Student: The target is a DUF541 domain-containing protein from Flexivirga, possibly just one domain of it. Where does the minibinder sit?

Target sequence: MAEEQSGVTVVGVGVVRVPTTEAAVRLLVERREPQPGAAMREAAAVVAAALEVLRSAGVPDKDVRTAAVSVSPNKVWADEHEQIQGYDAQQRLHVRVTDLDVLDQLLGGLVDRCGTALQIDDLSLSGEPTAAARSLARRQAIEDAREKASDYAEFTGRTLGRAESVDETPDAQRPLPPPRGRMAMAAAASMPIAQGEDTTTVTVRVHWQFE

Starting binder: MKIFSLSKNGYEYELYKTDDGSYYLFIYDDDWDPDSPFDDDDDDYYAIPITEEVEEEAAELFEKLDQ

Modelled complex:
Amino acid sequence: MAEEQSGVTVVGVGVVRVPTTEAAVRLLVERREPQPGAAMREAAAVVAAALEVLRSAGVPDKDVRTAAVSVSPNKVWADEHEQIQGYDAQQRLHVRVTDLDVLDQLLGGLVDRCGTALQIDDLSLSGEPTAAARSLARRQAIEDAREKASDYAEFTGRTLGRAESVDETPDAQRPLPPPRGRMAMAAAASMPIAQGEDTTTVTVRVHWQFE
Amino acid sequence: MKIFSLSKNGYEYELYKTDDGSYYLFIYDDDWDPDSPFDDDDDDYYAIPITEEVEEEAAELFEKLDQ
């Protein structure tokens, strides 16, 4: 039987930048006192101070939420038994910041006003790819594949025909590079929060006919 | 174990004590469906906006424990 070569199969990749548009900040307020009520009263005062900072920075009330409030005994082992030395009140705040220009000033204000009673447990920056961005990434992926396939057709003395099949892979996401050790830590501790970029990646496998 | 329950100004406050001696306060608004399953995919499902009233009530509920 004659060998039939019907075309070339290539992988195309499209990458579209998606700028970050908001931050999710998770705060922990913690106070310790000898009694549960006293601990919670002190934590509530810190939360009130934090709310003043957030409001002054323009964070709408609806973008500051609390999920749970707890007060736990601070237990130590002493004199061959468990002893309660006080109670730790904890309240977590979920803050959505849609004006990234104020984020550095806002975080600094929280630390200045609330001191060690408030911790920033998590800061995540995000952007959401639009349907247009996803479509552009697909277009770029197909164009990349076409360019590669055109090269192979030319190098082998053939004429590139139509795309016969397109298979978009489900693993289009790419892992981010790991943060650099001490440099990444130093940057986080001493520099303003910089607006970053996410990407949307589409990977396609395309079989092109030769004519 | 639930210790206190209070309905006030559109919110339901439920204070629990666990076996390890910790206290947890859960706060729901009137529109919250208590029969709805807790959805791990939406961490903000049960979160409510913080108001001065909510914080004051929380502090007062915990202060009852000191009496």

Tutor: It lies along an exposed target strand, roughly V64 to S72, and the neighbouring helix, P36 to R55. Binder residues Y23, L25, I48 and I50 pair with that strand through backbone hydrogen bonds, while the binder's helix rests against the target's. All structures and outcomes here are computed predictions about the interface, not measurements.

Student: Call the best design so far the parent. What does the replacement I50N, in the binder's fourth strand, do?

Tutor: Predicted binding is essentially unchanged, so the parent stays. Isoleucine nestles against target L51, V64 and T66. In a shifted pose, asparagine still meets L51, keeps the backbone bond to V64 and hydrogen-bonds to T66, which may offset the loss of hydrophobic surface.

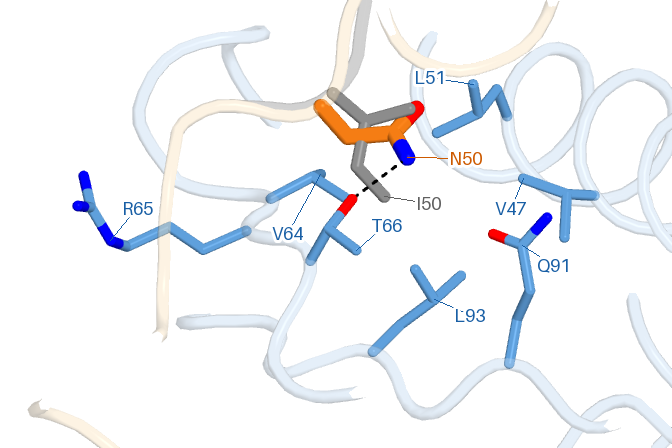
I50N near target L51, V64 and T66, with the old side chain gray, the new one orange and target residues blue. Each close-up shows one of several predicted models, with close polar atoms joined by dashes; the description keeps to bonds found in a majority of the models.

Student: And I50Q?

Tutor: Predicted affinity again holds level, and isoleucine stays. The longer glutamine preserves the V64 backbone bond, reaches target V47 and L93, and hydrogen-bonds to Q91. This largely hydrophobic patch seems to accept an amide that finds a partner.

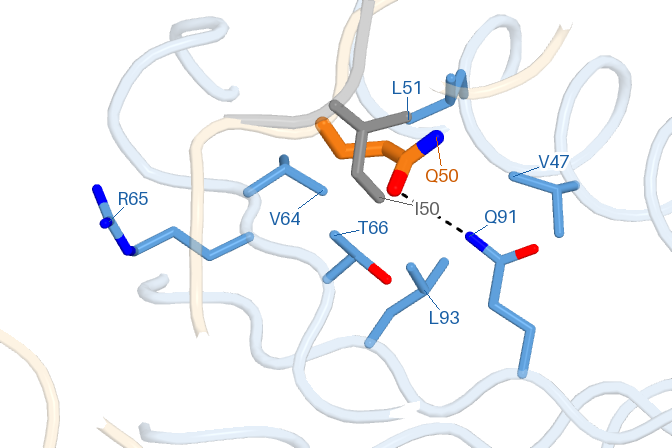
I50Q with target V47, L51, V64, Q91 and L93.

Student: What about A47N, in a binder loop?

Tutor: That is a predicted gain, and it becomes the parent. Asparagine keeps alanine's backbone hydrogen bond to target R65, though packing against R65 and A67 drops away in this model. Elsewhere, binder E52 gains a salt bridge to target R55. The benefit may be indirect, since the local contacts don't explain it.

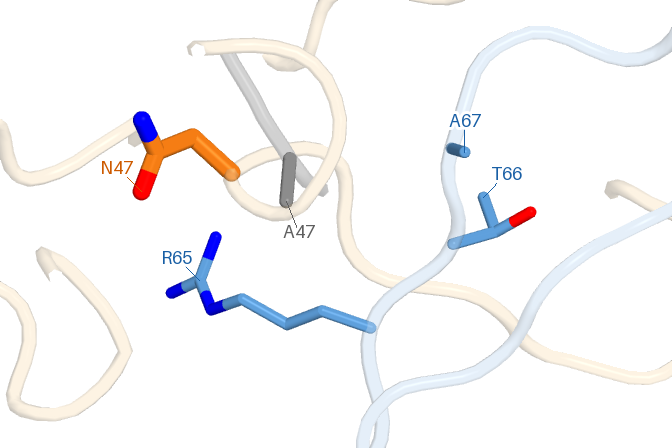
A47N beside target R65, T66 and A67.

Student: How does Y46T fare, next door?

Tutor: It makes no appreciable difference to predicted binding and is not kept. Tyrosine only grazes target T66 and A67, whereas threonine pairs its backbone with A67 as the pose shifts. An extra hydrogen bond need not bring a net advantage.

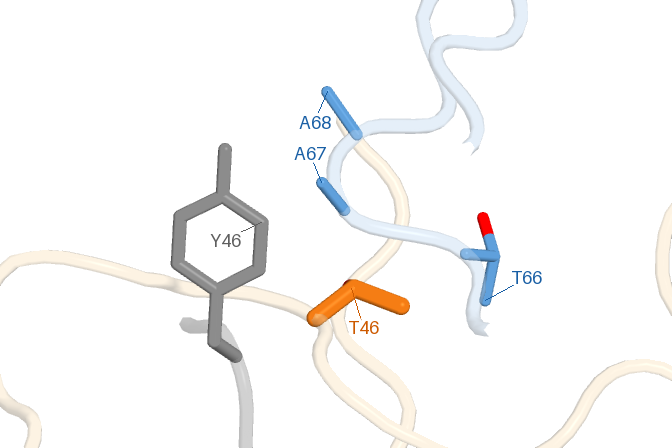
Y46T near target T66, A67 and A68, with the old binder laid onto the new pose.

Student: What happens with A59I, in the binder's helix?

Tutor: Predicted affinity falls. Alanine sits against target R41. Isoleucine also reaches A44, but the binder moves, losing the bridge from its E52 to R55 and the contact of its Y23 with P36. A branched side chain may be too bulky where the helices meet.

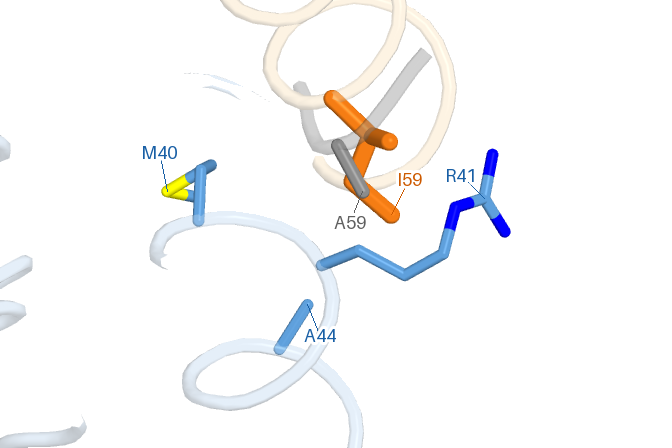
A59I with target M40, R41 and A44.

Student: And E63L, a turn further along?

Tutor: This is expected to be a much weaker binder. Glutamate lies against target G37 and forms a salt bridge with R41, while leucine retains only the G37 contact. Binder E56 loses its own bridge to R41 too, suggesting that charge pairing around this arginine matters.

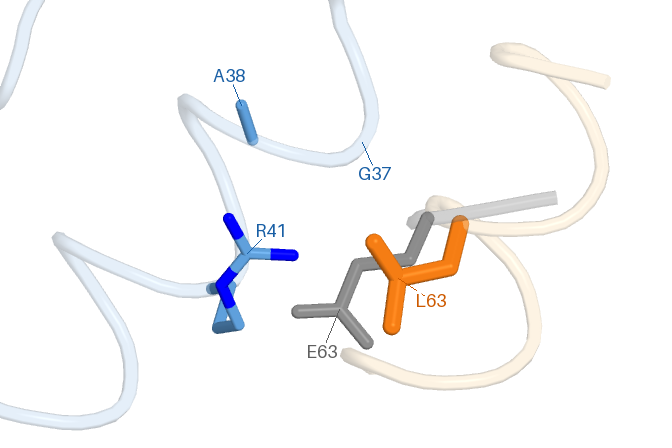
E63L near target G37, A38 and R41, with the old binder laid onto the new pose.

Student: What does L25A do, in the binder's third strand?

Tutor: It brings a large predicted loss. The backbone bond to target V69 survives, and alanine even touches that residue, but the pose changes. The contacts offer no clear cause; perhaps leucine's bulk supports the binder's fold beside the paired strands.

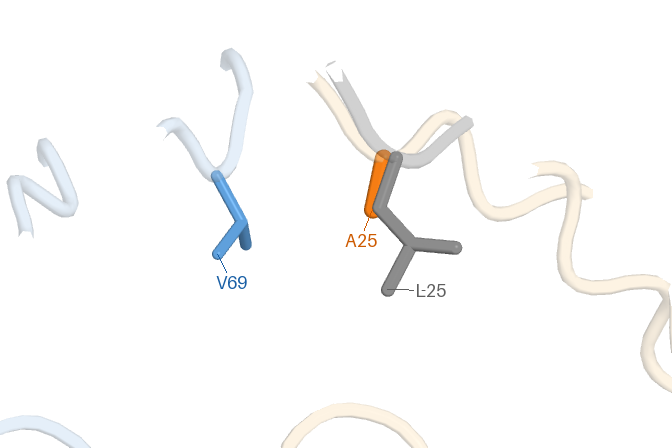
L25A beside target V69, with the old binder laid onto the new pose.

Student: How about T51K, in the fourth strand?

Tutor: Predicted binding is reduced. Threonine just brushes target L51 and D61, and lysine finds no lasting partner, even with acidic D61 nearby. The binder shifts and its E63 packs less against target R41, so the cost may be indirect.

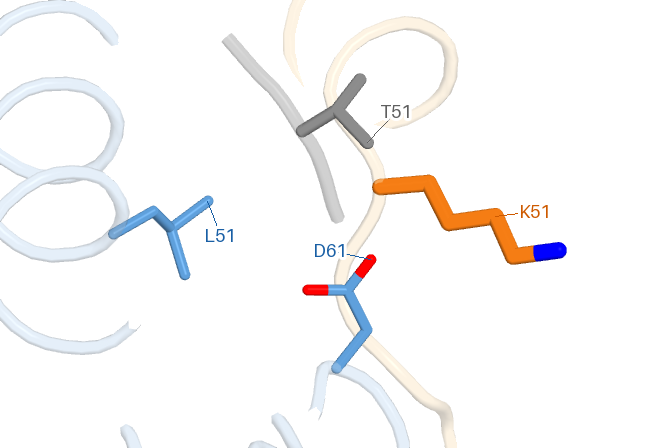
T51K with target L51 and D61.

Student: What comes of E60P, in the helix?

Tutor: Predicted affinity falls sharply. Glutamate scarcely meets target R41, and proline makes no stable contact. Yet binder E56 loses its salt bridge to R41, and A59 its packing there. Proline lacks the backbone amide hydrogen that a helix relies on, so it probably distorts this segment.

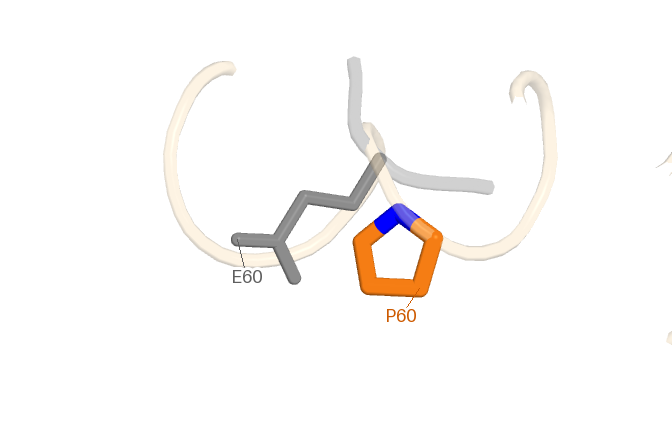
E60P, with the old binder laid onto the new pose.

Student: And the trial with E63D?

Tutor: The result is a predicted loss, though smaller than with leucine. Aspartate keeps the salt bridge to target R41 but gives up packing against G37 and R41 as the pose shifts. Together, the two replacements suggest that both charge and reach count.

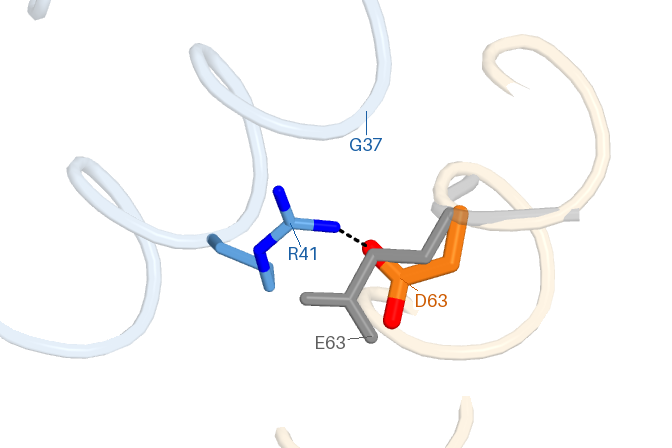
E63D with target G37 and R41.

Student: What about D66P, near the helix's end?

Tutor: Predicted binding is greatly reduced. Aspartate fits against target Q35, P36 and G37 and hydrogen-bonds to the backbone of G37 and A38. It appears to cap the start of the target helix, where free amide groups welcome a negative charge. Proline loses all of this, and even the distant backbone bond between binder I50 and target V64 goes.

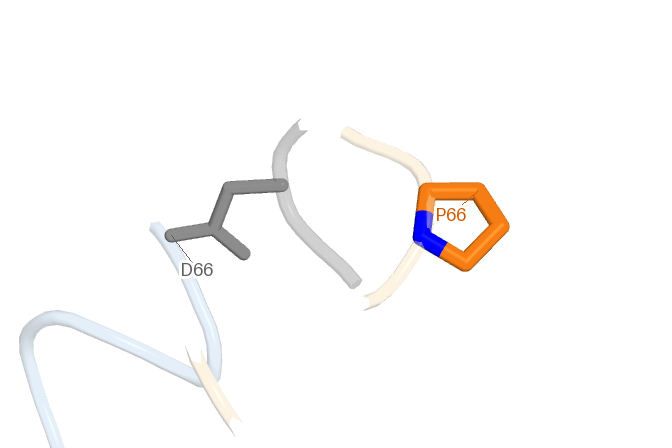
D66P, with the old binder laid onto the new pose.

Student: How does A58I fare, in the same helix?

Tutor: Predicted affinity rises, and this becomes the parent, with A47N retained. Alanine hardly reaches target M40, while isoleucine packs against both M40 and V69. It plausibly fills a hydrophobic gap between the target's helix and strand. The same replacement at neighbouring position 59 apparently has no such room.

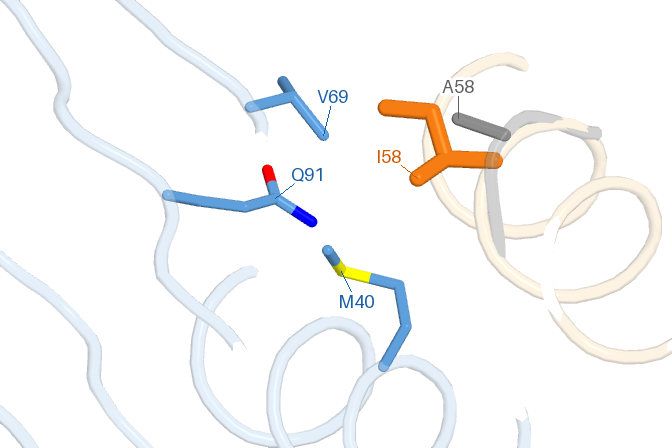
A58I with target M40, V69 and Q91.

Student: What does I50F do?

Tutor: A far weaker binder is expected. Phenylalanine keeps the backbone bond to target V64 and the contacts with R65 and T66, but trades L51 for L93. Since asparagine and glutamine are tolerated in the earlier parent, the likely problem is the size and rigidity of the ring.

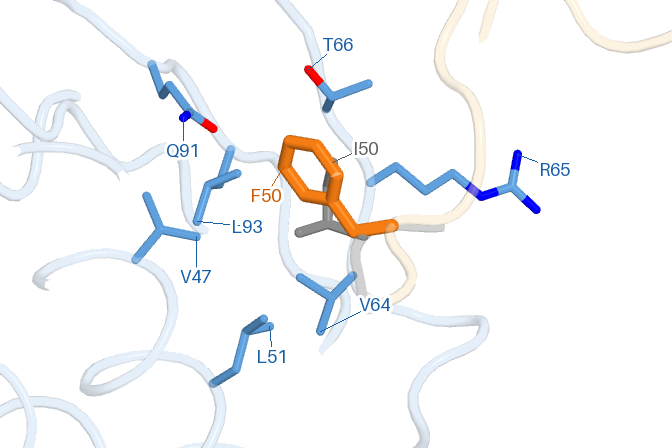
I50F among target L51, V64, R65, T66 and L93.

Student: And I48V, in the preceding loop?

Tutor: Predicted binding stays about the same, so the parent stands. Both residues pair with target T66 through the backbone, which presumably makes the shorter side chain acceptable. A new contact between binder Y28 and target P179 brings no evident benefit.

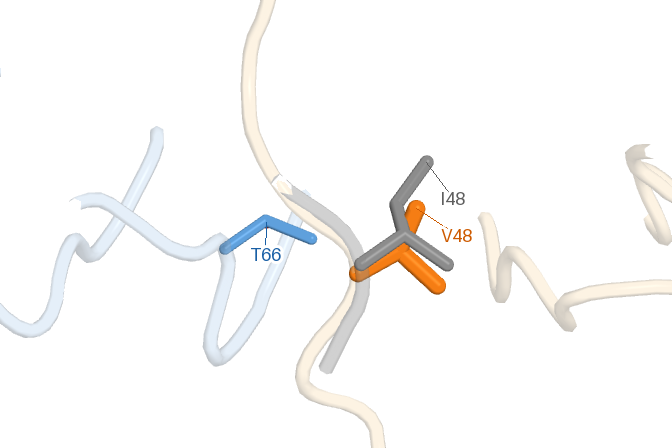
I48V beside target T66.

Student: What about L6V, in the binder's first strand?

Tutor: There is no real change in predicted affinity, and it is not carried forward. Neither leucine nor valine is in sustained contact with the target.

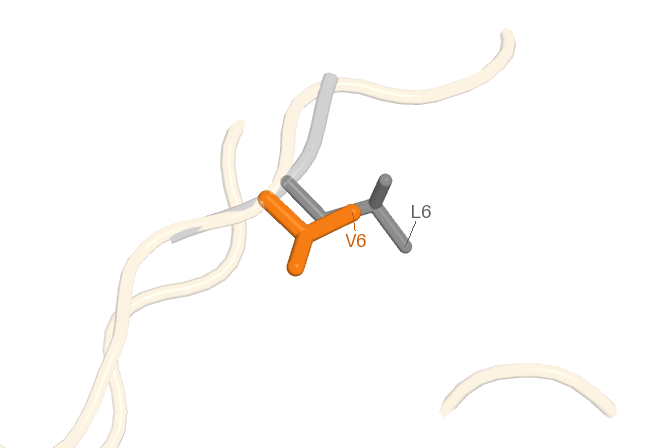
L6V in the binder.

Student: Which design comes out best overall?

Tutor: The one carrying A47N and A58I. It shows a large predicted gain over the start, and its interface is modelled with confidence.

Final binder: MKIFSLSKNGYEYELYKTDDGSYYLFIYDDDWDPDSPFDDDDDDYYNIPITEEVEEEIAELFEKLDQ

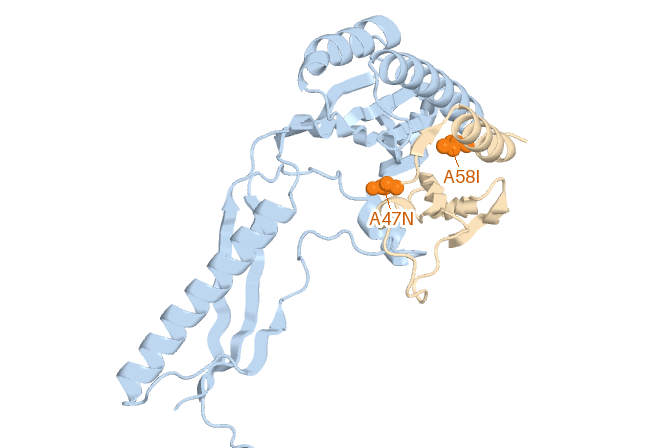
The final complex, with the target pale blue, the binder pale orange and the side chains from A47N and A58I as orange spheres.

Student: So what does this target want from a binder?

Tutor: The predictions favor backbone pairing from binder positions 23, 25, 48 and 50 to target V71, V69, T66 and V64. Along that stretch, leucine is preferred to alanine at 25, and asparagine to alanine at 47. Position 48 takes isoleucine or valine, and 50 takes a medium-sized side chain, hydrophobic or amide.

On the binder helix, they favor hydrophobic I58 alongside F62 against target M40 and V69, with a small residue at 59. Acidic groups surround this patch: E52 pairs with target R55, E56 and the full-length glutamate at 63 with R41, and D66 caps the target helix. Binder aromatics, including F26, W32 and Y46, also cover target P178 to A188, though their contribution is largely untested.

The predictions argue against proline at 60 or 66, an aromatic ring at 50, lysine at 51, added bulk at 59, and shortening or neutralizing E63.